# Side-chain swaps in a nanobody against a Flavobacterium DinB family protein

Target, a DinB family protein (possibly one domain of it): MHTLASQLIAEITAFERQFHEGHISGFEVKSGESIWSKKEILGHLIDSARYNLERFTEIQYAENPYTVRQYNQDKQVKANQYQQRESSELLLLWSALNRQIAFIMQCQTTETLALPLLLPDGTTSDLRFLMTDYIHHIQHHLIEIRK

Starting nanobody: QVQLVESGGGLVQAGDSLRLSCAASGRTFSIYADGWFRQALGKEREFVAVITSSGDDTYYTDSVKGRFTISRDNAKNTVYLQMNSLKPEDTAVYYCARSWNPFNDDLESVNSYDYWGQGTQVTVSS

Structure prediction before any mutation:
Amino acid sequence: MHTLASQLIAEITAFERQFHEGHISGFEVKSGESIWSKKEILGHLIDSARYNLERFTEIQYAENPYTVRQYNQDKQVKANQYQQRESSELLLLWSALNRQIAFIMQCQTTETLALPLLLPDGTTSDLRFLMTDYIHHIQHHLIEIRK
Amino acid sequence: QVQLVESGGGLVQAGDSLRLSCAASGRTFSIYADGWFRQALGKEREFVAVITSSGDDTYYTDSVKGRFTISRDNAKNTVYLQMNSLKPEDTAVYYCARSWNPFNDDLESVNSYDYWGQGTQVTVSS
């Protein structure tokens, strides 16, 4: 798990640099009313960080197995009005949430990584999967923002 | 990376049937849902149908209910859209899409899908 925490920190640091250096073209451009801008994709990553920080902490004291619930991603982005927010404020929020997640990842042991959970489709998994999946989700969307 | 390739489109008469296929290749972390969307000339891409990874849950837009059936063959990593009783208003480019995010409960939104095919044209003449 230390490797994933280091990977997350590296993703945060690289994106912060790219953002501050102006290397992200068309950050606020919307190609259609129903299609997220890159800014709104960052907003979605903020939402994902909020939900997963809660999941990563709650599983450690919840009744086994921990139940992971879904949320409506599009409605969350709309309700939070990310397109109207200051871009620098979104970057700070995303970065801070993910630095806390990275710290929680560093704190995990072989035993806590094996803590069981129920995915929304009723299948069973564990904390290791949830944290690994979270990193892949970030990487996927950061690729989209960087295009 | 995952690649999705649609096939089976073409020109047909109203009332005809077509079966679209979407073959997936490449590696993905996990697969939650496969969907079909369509885009008519001058319009935004719209939801048609979705099937979850278990195959037990399907959902359709109202205009195709009872006429279209989505299915999946996991062994072939292929998703199908059986389109019966086709109408001229079904004319569009049809796209398959794949979501790997099991934590999202809105599978009708284009923003919920991580991978997209190139599209296949379906034209229904009257």
């Amino acid at each position: 798990m230390h490797t994933l925490a280091s990977q997350l920190i590296a993703e945060i640091t690289a994106f912060e640099r790219q953002f501050h250096e102006g290397h992200i073209s068309g950050f606020e451009v919307k190609s259609g009313e129903s299609i997220w801008s890159k800014k709104e994709i960052l907003g979605h990553l903020i939402d994902s960080a909020r939900y997963n920080l809660e999941r990563f902490t709650e599983i450690q004291y919840a009744e086994n197995p921990y139940t992971v619930r879904q949320y409506n991603q599009d409605k969350q982005v709309k309700a939070n009005q990310y397109q109207q927010r200051e871009s620098s404020e979104l970057l700070l929020l995303w970065s801070a949430l993910n630095r806390q997640i990275a710290f929680i990842m560093q704190c995990q042991t072989t035993e806590t990584l094996a803590l069981p959970l129920l995915l929304p489709d009723g299948t069973t998994s564990d904390l290791r999967f949830l944290m690994t999946d979270y990193i892949h989700h970030i990487q996927h969307h950061l690729i989209e923002i960087r295009k | 990376q995952v690649q999705l390739v649609e096939s089976g489109g073409g020109l047909v008469q109203a009332g005809d049937s077509l079966r679209l296929s979407c073959a997936a290749s490449g590696r993905t972390f996990s697969i939650y849902a496969d969907g079909w969307f369509r885009q008519a000339l001058g319009k935004e891409r719209e939801f048609v149908a979705v099937i979850t990874s278990s195959g037990d849950d399907t959902y359709y837009t109202d205009s195709v209910k009872g006429r279209f059936t989505i299915s999946r063959d996991n062994a072939k990593n292929t998703v199908y859209l059986q389109m019966n009783s086709l109408k001229p208003e079904d004319t569009a480019v049809y796209y398959c899409a794949r979501s790997w995010n099991p934590f999202n409960d809105d599978l009708e939104s284009v923003n919920s899908y991580d991978y997209w095919g190139q599209g296949t044209q379906v034209t229904v003449s009257s």

The site combines target loops (around S34, V68 to N72, and P120) with helices carrying Q73, D74, L130, D133 and H136 to H140. The nanobody meets it mainly through its CDR3 loop. Numbering runs sequentially along each chain, without an antibody scheme.

All structures and binding outcomes here are computer predictions, not measurements. Each trial makes swaps in the incumbent, the best design so far, and is compared with it.

## Trial 1

Q: Can I order F29Y, F103Y and N111H together without worrying about losing binding?

A: No, predicted binding drops sharply. In the incumbent, F29 (CDR1) rests against target H136. In CDR3, F103 nestles among target R55, V68, L119, P120 and L130, while N111 hydrogen-bonds to target D74 and the S34 and W36 backbone. The variant cannot be placed reliably, and no single swap can be blamed.

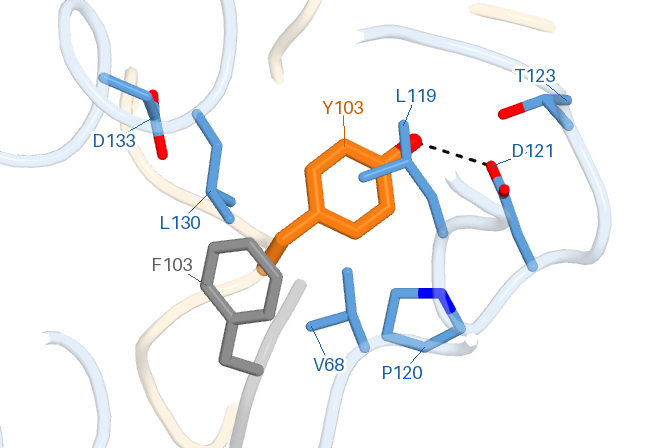
F103Y near target V68, L119, P120, L130 and D133, with the old side chain gray, the new one orange and target residues blue. Dashes in these pictures mark polar contacts in a single prediction; the text counts only contacts that most of the models share.

## Trial 2

Q: Does V110T in CDR3 weaken the binder's hold?

A: Yes, the modelled hold is greatly reduced, with no dependable pose. V110 only grazes target S34 and I35, so its contacts do not explain why a similarly sized polar residue costs so much.

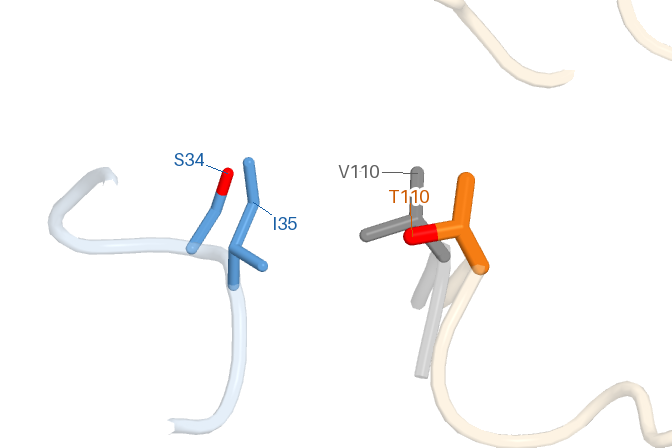
V110T beside target S34 and I35.

## Trial 3

Q: Compared with the incumbent, does the F103G version bind better?

A: No, predicted binding declines steeply and the pose becomes uncertain. Glycine removes the ring lying against target V68, L119, P120 and L130, probably leaving that hydrophobic pocket empty.

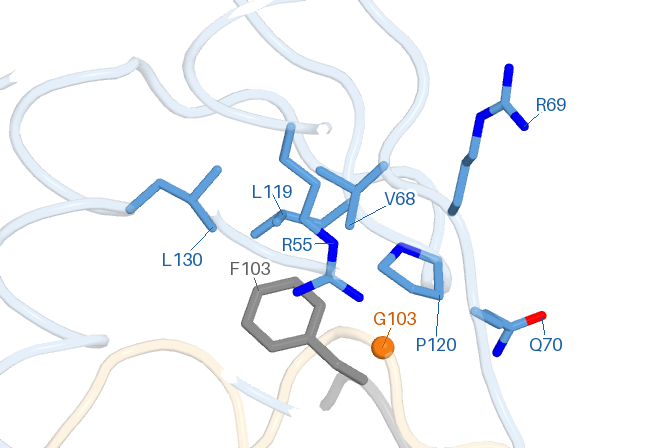
F103G among target R55, V68, L119, P120 and L130.

## Trial 4

Q: I need a binder at least as good as the incumbent. Does F29H with F103Y and V110T clear that bar?

A: No, it is predicted to fall far short, with no trustworthy placement. The rings facing target H136 and the pocket both change, but V110T is very costly alone and could account for the loss.

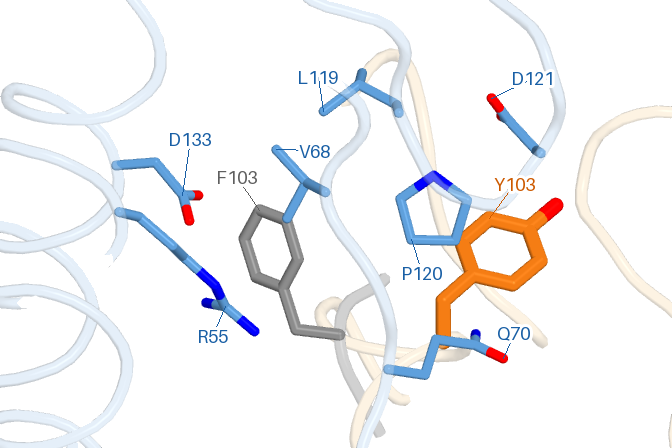
F103Y, with the variant overlaid on the earlier pose, near target R55, V68, P120 and D133.

## Trial 5

Q: Tighter or looser binding after S53F, F103L and N111D?

A: Much looser, the model predicts, and it finds no convincing pose. S53 (CDR2) merely brushes target D121. Leucine may fill the pocket less well than F103, and D111 would put a negative charge beside target D74, but these effects cannot be separated.

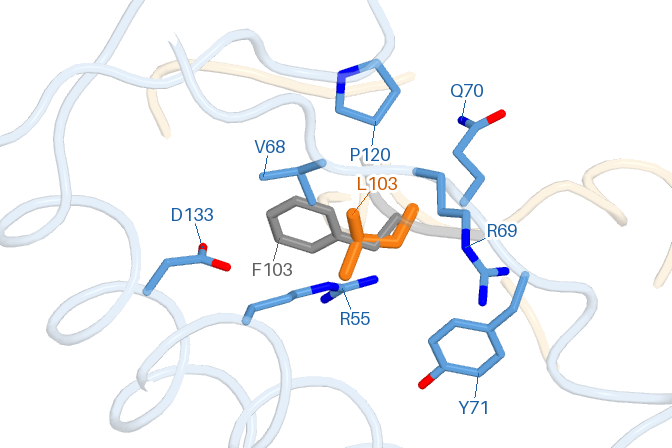
F103L, with the variant overlaid on the earlier pose, near target R55, V68, Y71 and P120.

## Trial 6

Q: In which direction do F29L, D106S and V110R push binding?

A: Downward, by prediction. D106 (CDR3) lies against target N72 and near the like-charged D74. Serine removes that charge, but any benefit is hidden in a variant that also changes the side chains facing target H136 and I35. Its pose is unresolved.

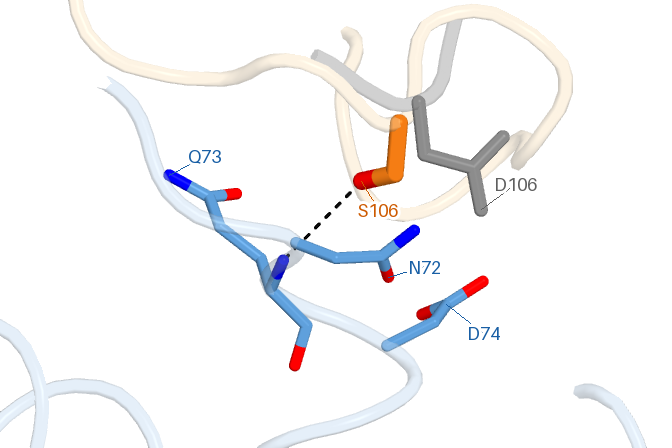
D106S near target N72, Q73 and D74.

## Trial 7

Q: Is N111I safe to order without losing binding?

A: No, binding is expected to drop, and the pose is unreliable. Isoleucine cannot reproduce the asparagine amide's hydrogen bonds to target D74 and the S34 and W36 backbone, which is the likely cost.

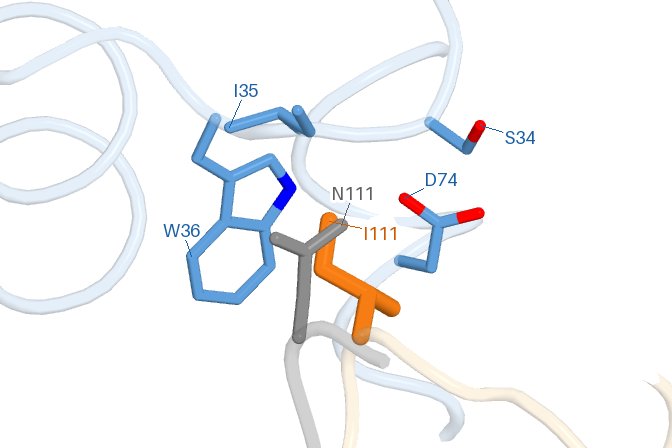
N111I near target S34, W36 and D74.

## Trial 8

Q: Does N104K in CDR3 reduce how well the binder holds on?

A: Yes, the predicted hold is far weaker, with no settled pose. N104 lies against target Q73 and hydrogen-bonds to its backbone. Lysine may be too long to take its place.

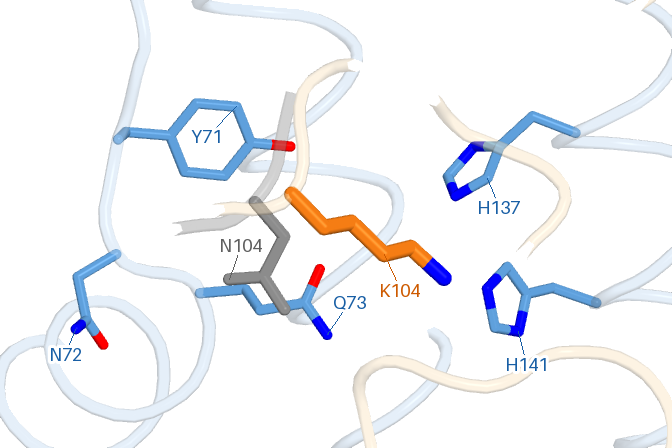
N104K near target Y71, N72, Q73 and H137.

## Trial 9

Q: Has binding improved over the incumbent with D105F in CDR3?

A: No, computed binding declines greatly. D105 tucks against target Q70 to N72, pairing backbones with Y71 and hydrogen-bonding to the N72 backbone. A bulky nonpolar ring probably disrupts this close fit, though no credible pose shows how.

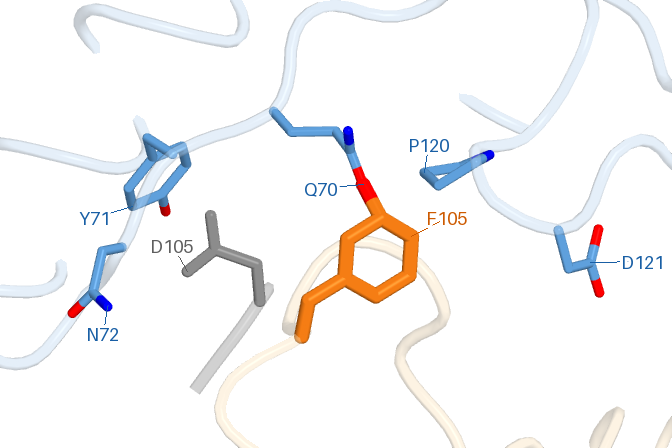
D105F beside target Q70, Y71 and N72.

## Trial 10

Q: Does N104M at least match the incumbent?

A: No, it falls far short in the prediction, again without a clear pose. Methionine is uncharged yet fares badly, as lysine does, suggesting that the target's Q73 backbone needs a short polar partner.

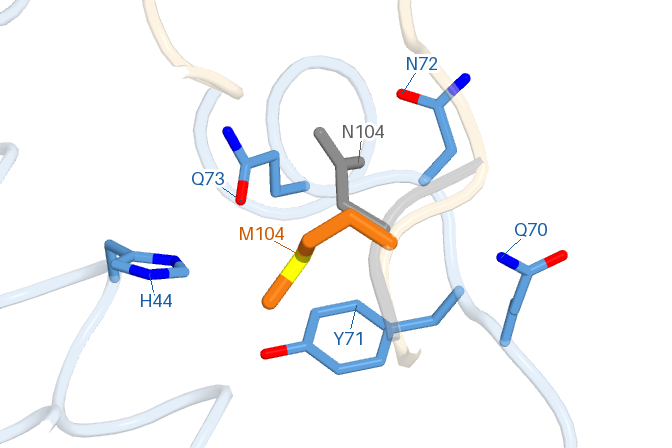
N104M near target H44, Y71, N72 and Q73.

## Trial 11

Q: Tighter or looser with F103Y alone?

A: Tighter, as modelled. The ring loses target R55 but keeps V68, L119, P120 and L130, along with the backbone pairing to Y71. Its new hydroxyl hydrogen-bonds to target D133, plausibly explaining the gain. Elsewhere, binder N101 bonds to target Q73, while binder W100 loses touch with D133.

This becomes the incumbent. The losses in trials 1 and 4 evidently depend on the accompanying swaps.

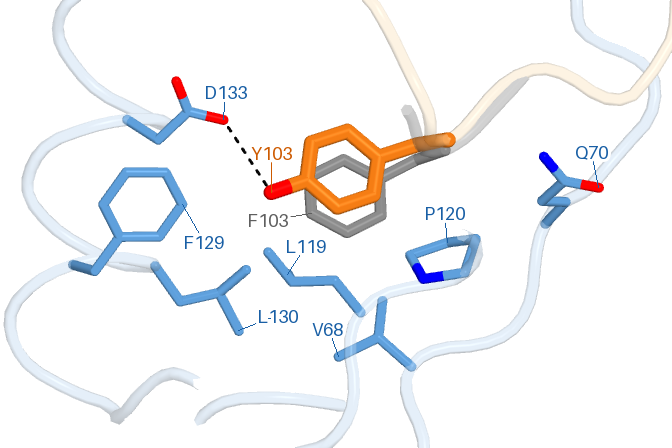
F103Y among target V68, L119, P120, L130 and D133.

## Trial 12

Q: Which way do S30R, S99T and P102L move binding?

A: Upward, in the prediction. S30 (CDR1) has no lasting target contact, whereas R30 forms a salt bridge with target D133. In CDR3, L102 keeps proline's backbone hydrogen bond to target Q70 and adds hydrophobic contact with L119 and P120. Position 99 makes no persistent contact either way. The salt bridge and packing may both help, but neither is isolated. All three swaps carry forward.

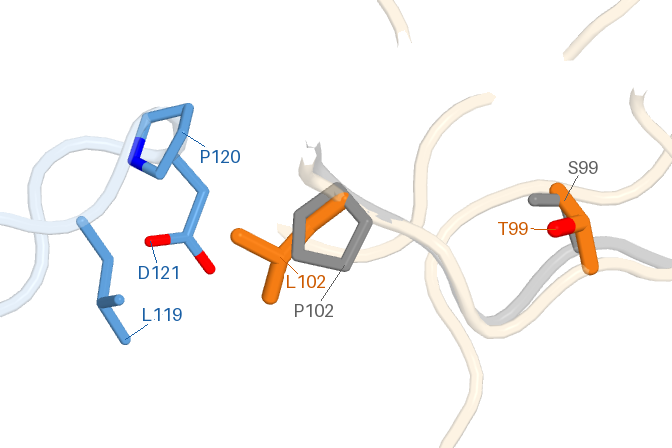
P102L and S99T, with target L119, P120 and D121.

## Trial 13

Q: Can I order F29M, D106R and N111L without risking binding?

A: No, expect a large drop, with no reliable pose. The swaps remove the ring against target H136, the aspartate now bonded to target N72, and N111's amide. Arginine might suit target D74, but leucine probably repeats the N111I problem.

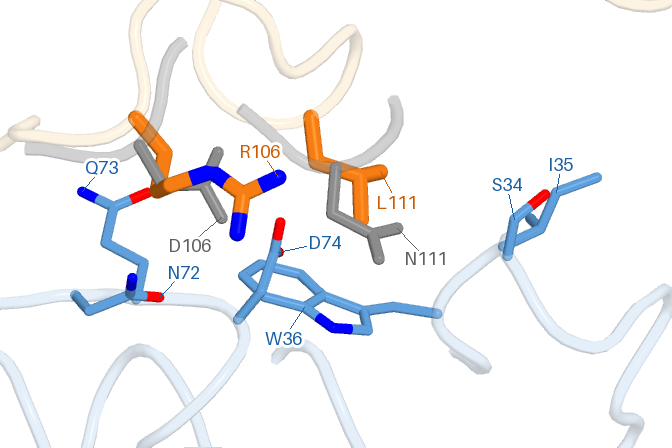
N111L and D106R near target S34, W36, N72 and D74.

## Trial 14

Q: Do N101D, Y103Q and S109V, all in CDR3, loosen the hold?

A: Yes, the modelled hold is much reduced and the binder shifts. Q103 gives up the pocket and target D133, only skimming Y71, Q73 and H137. D101 loses the hydrogen bond to target Q73, and V109 still touches target D74 but no longer bonds to it. Binder R30's salt bridge also goes. New contacts with target D133 and R55 apparently cannot compensate.

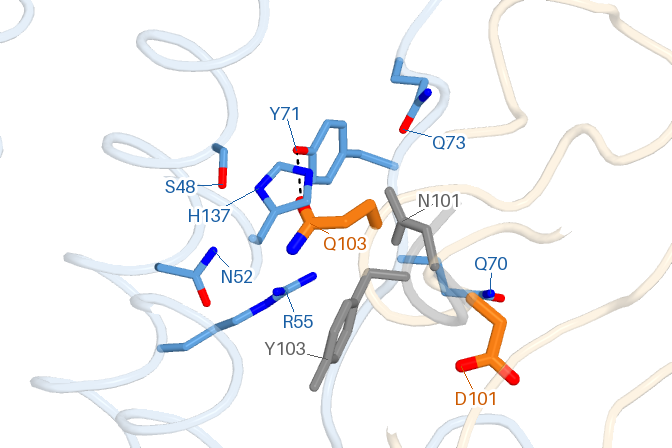
Y103Q and N101D near target R55, Y71, Q73 and H137.

## Trial 15

Q: Does the version with R30K, D105P and D114N bind better than the incumbent?

A: No, predicted binding is far poorer. K30 trades the target D133 salt bridge for a hydrogen bond to the T124 backbone. P105, lacking a backbone NH, loses the hydrogen bonds to target Y71 and N72. N114 (CDR3) still meets target H140, now bonding through its backbone. Any of these could contribute.

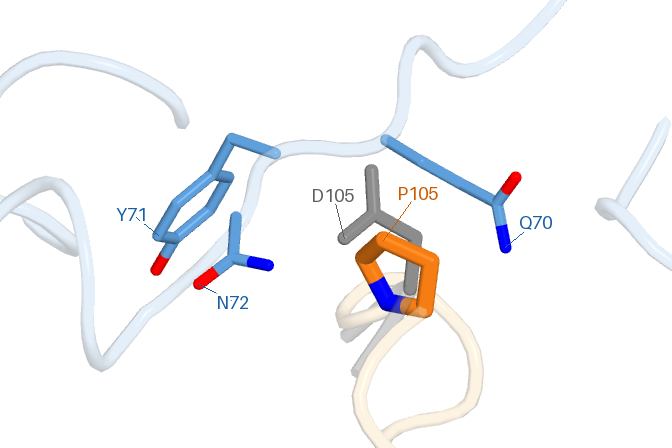
D105P beside target Q70, Y71 and N72.

## Trial 16

Q: Does F29Y alone clear the incumbent's bar?

A: No, it is predicted to fall short. Y29 loses phenylalanine's contact with target H136 and finds no stable replacement, while binder Y103 sits less snugly against target D133. Those lost contacts may explain the decline.

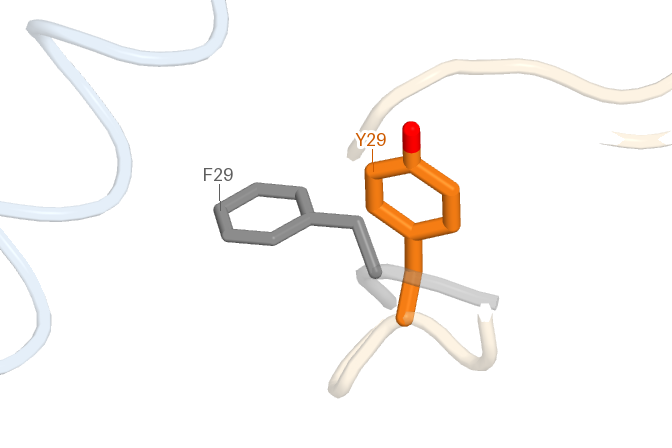
F29Y, with the old binder overlaid on the new pose and no target residue close enough to draw.

## Trial 17

Q: Tighter or looser after F29Y, S53F and S54R?

A: Tighter, by prediction. This time Y29 rests against target H136 and D133 and hydrogen-bonds to D133. In CDR2, S54 only skims target D121, whereas the longer R54 bonds to its backbone and lies along D121 and T123. Position 53 has no sustained contact before or after. Since F29Y alone loses ground, the gain appears to need one or both CDR2 swaps. All three join the incumbent.

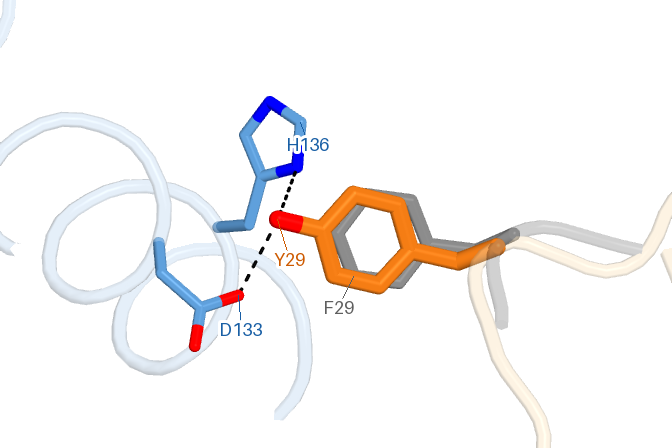
F29Y beside target D133 and H136.

## Trial 18

Q: Where do L102G, D105S and Y115Q, all in CDR3, push binding?

A: Downward, as computed. G102 keeps the backbone bond to target Q70 but loses L119 and P120. S105 retains hydrogen bonds to the target Y71 and N72 backbone but packs less against those residues. Q115 loses a faint touch on target H140, and binder R54 loses its bond to target D121. Reduced packing is a plausible cause, though no swap is isolated.

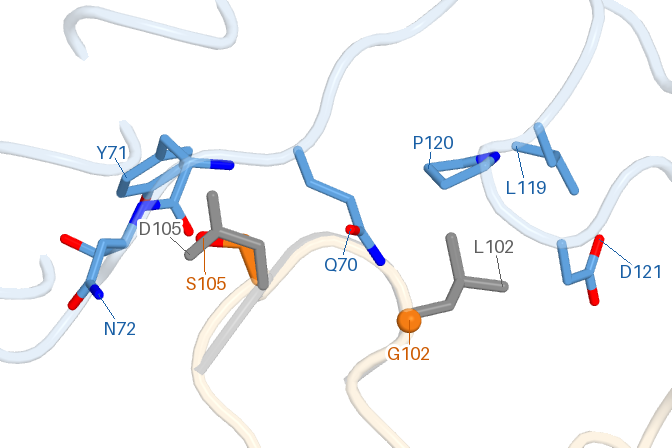
D105S and L102G near target Q70, Y71, N72, L119 and P120.

## What this target wants

The best design comes from trial 17. It carries F29Y, S30R, S53F, S54R, S99T, P102L and F103Y, and is predicted to bind far better than the start, with a confidently modelled interface.

Final nanobody: QVQLVESGGGLVQAGDSLRLSCAASGRTYRIYADGWFRQALGKEREFVAVITFRGDDTYYTDSVKGRFTISRDNAKNTVYLQMNSLKPEDTAVYYCARTWNLYNDDLESVNSYDYWGQGTQVTVSS

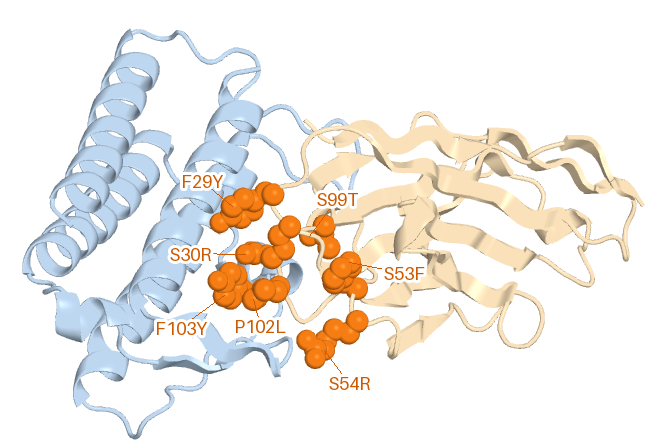
The whole final complex, target pale blue and binder pale orange, with side chains that differ from the start as orange spheres.

The predictions favor an aromatic ring at binder position 103, preferably tyrosine, filling the target's V68, P120 and L130 pocket while bonding to D133. They also favor combinations that add R30 against target D133, hydrophobic L102 against L119 and P120, and long R54 along D121. Y29 is favored only alongside the CDR2 swaps.

The modelled interface also rests on short polar binder residues: N104 and D105 along target Y71 to Q73, and N111 bridging S34, W36 and D74. Binder W100 stays against the target's histidines throughout the accepted designs, though it is never swapped.

The predictions argue against stripping the ring from 103, putting long or bulky side chains at 104 or 105, and making 111 hydrophobic. They also favor keeping V110, despite its faint contact with the target.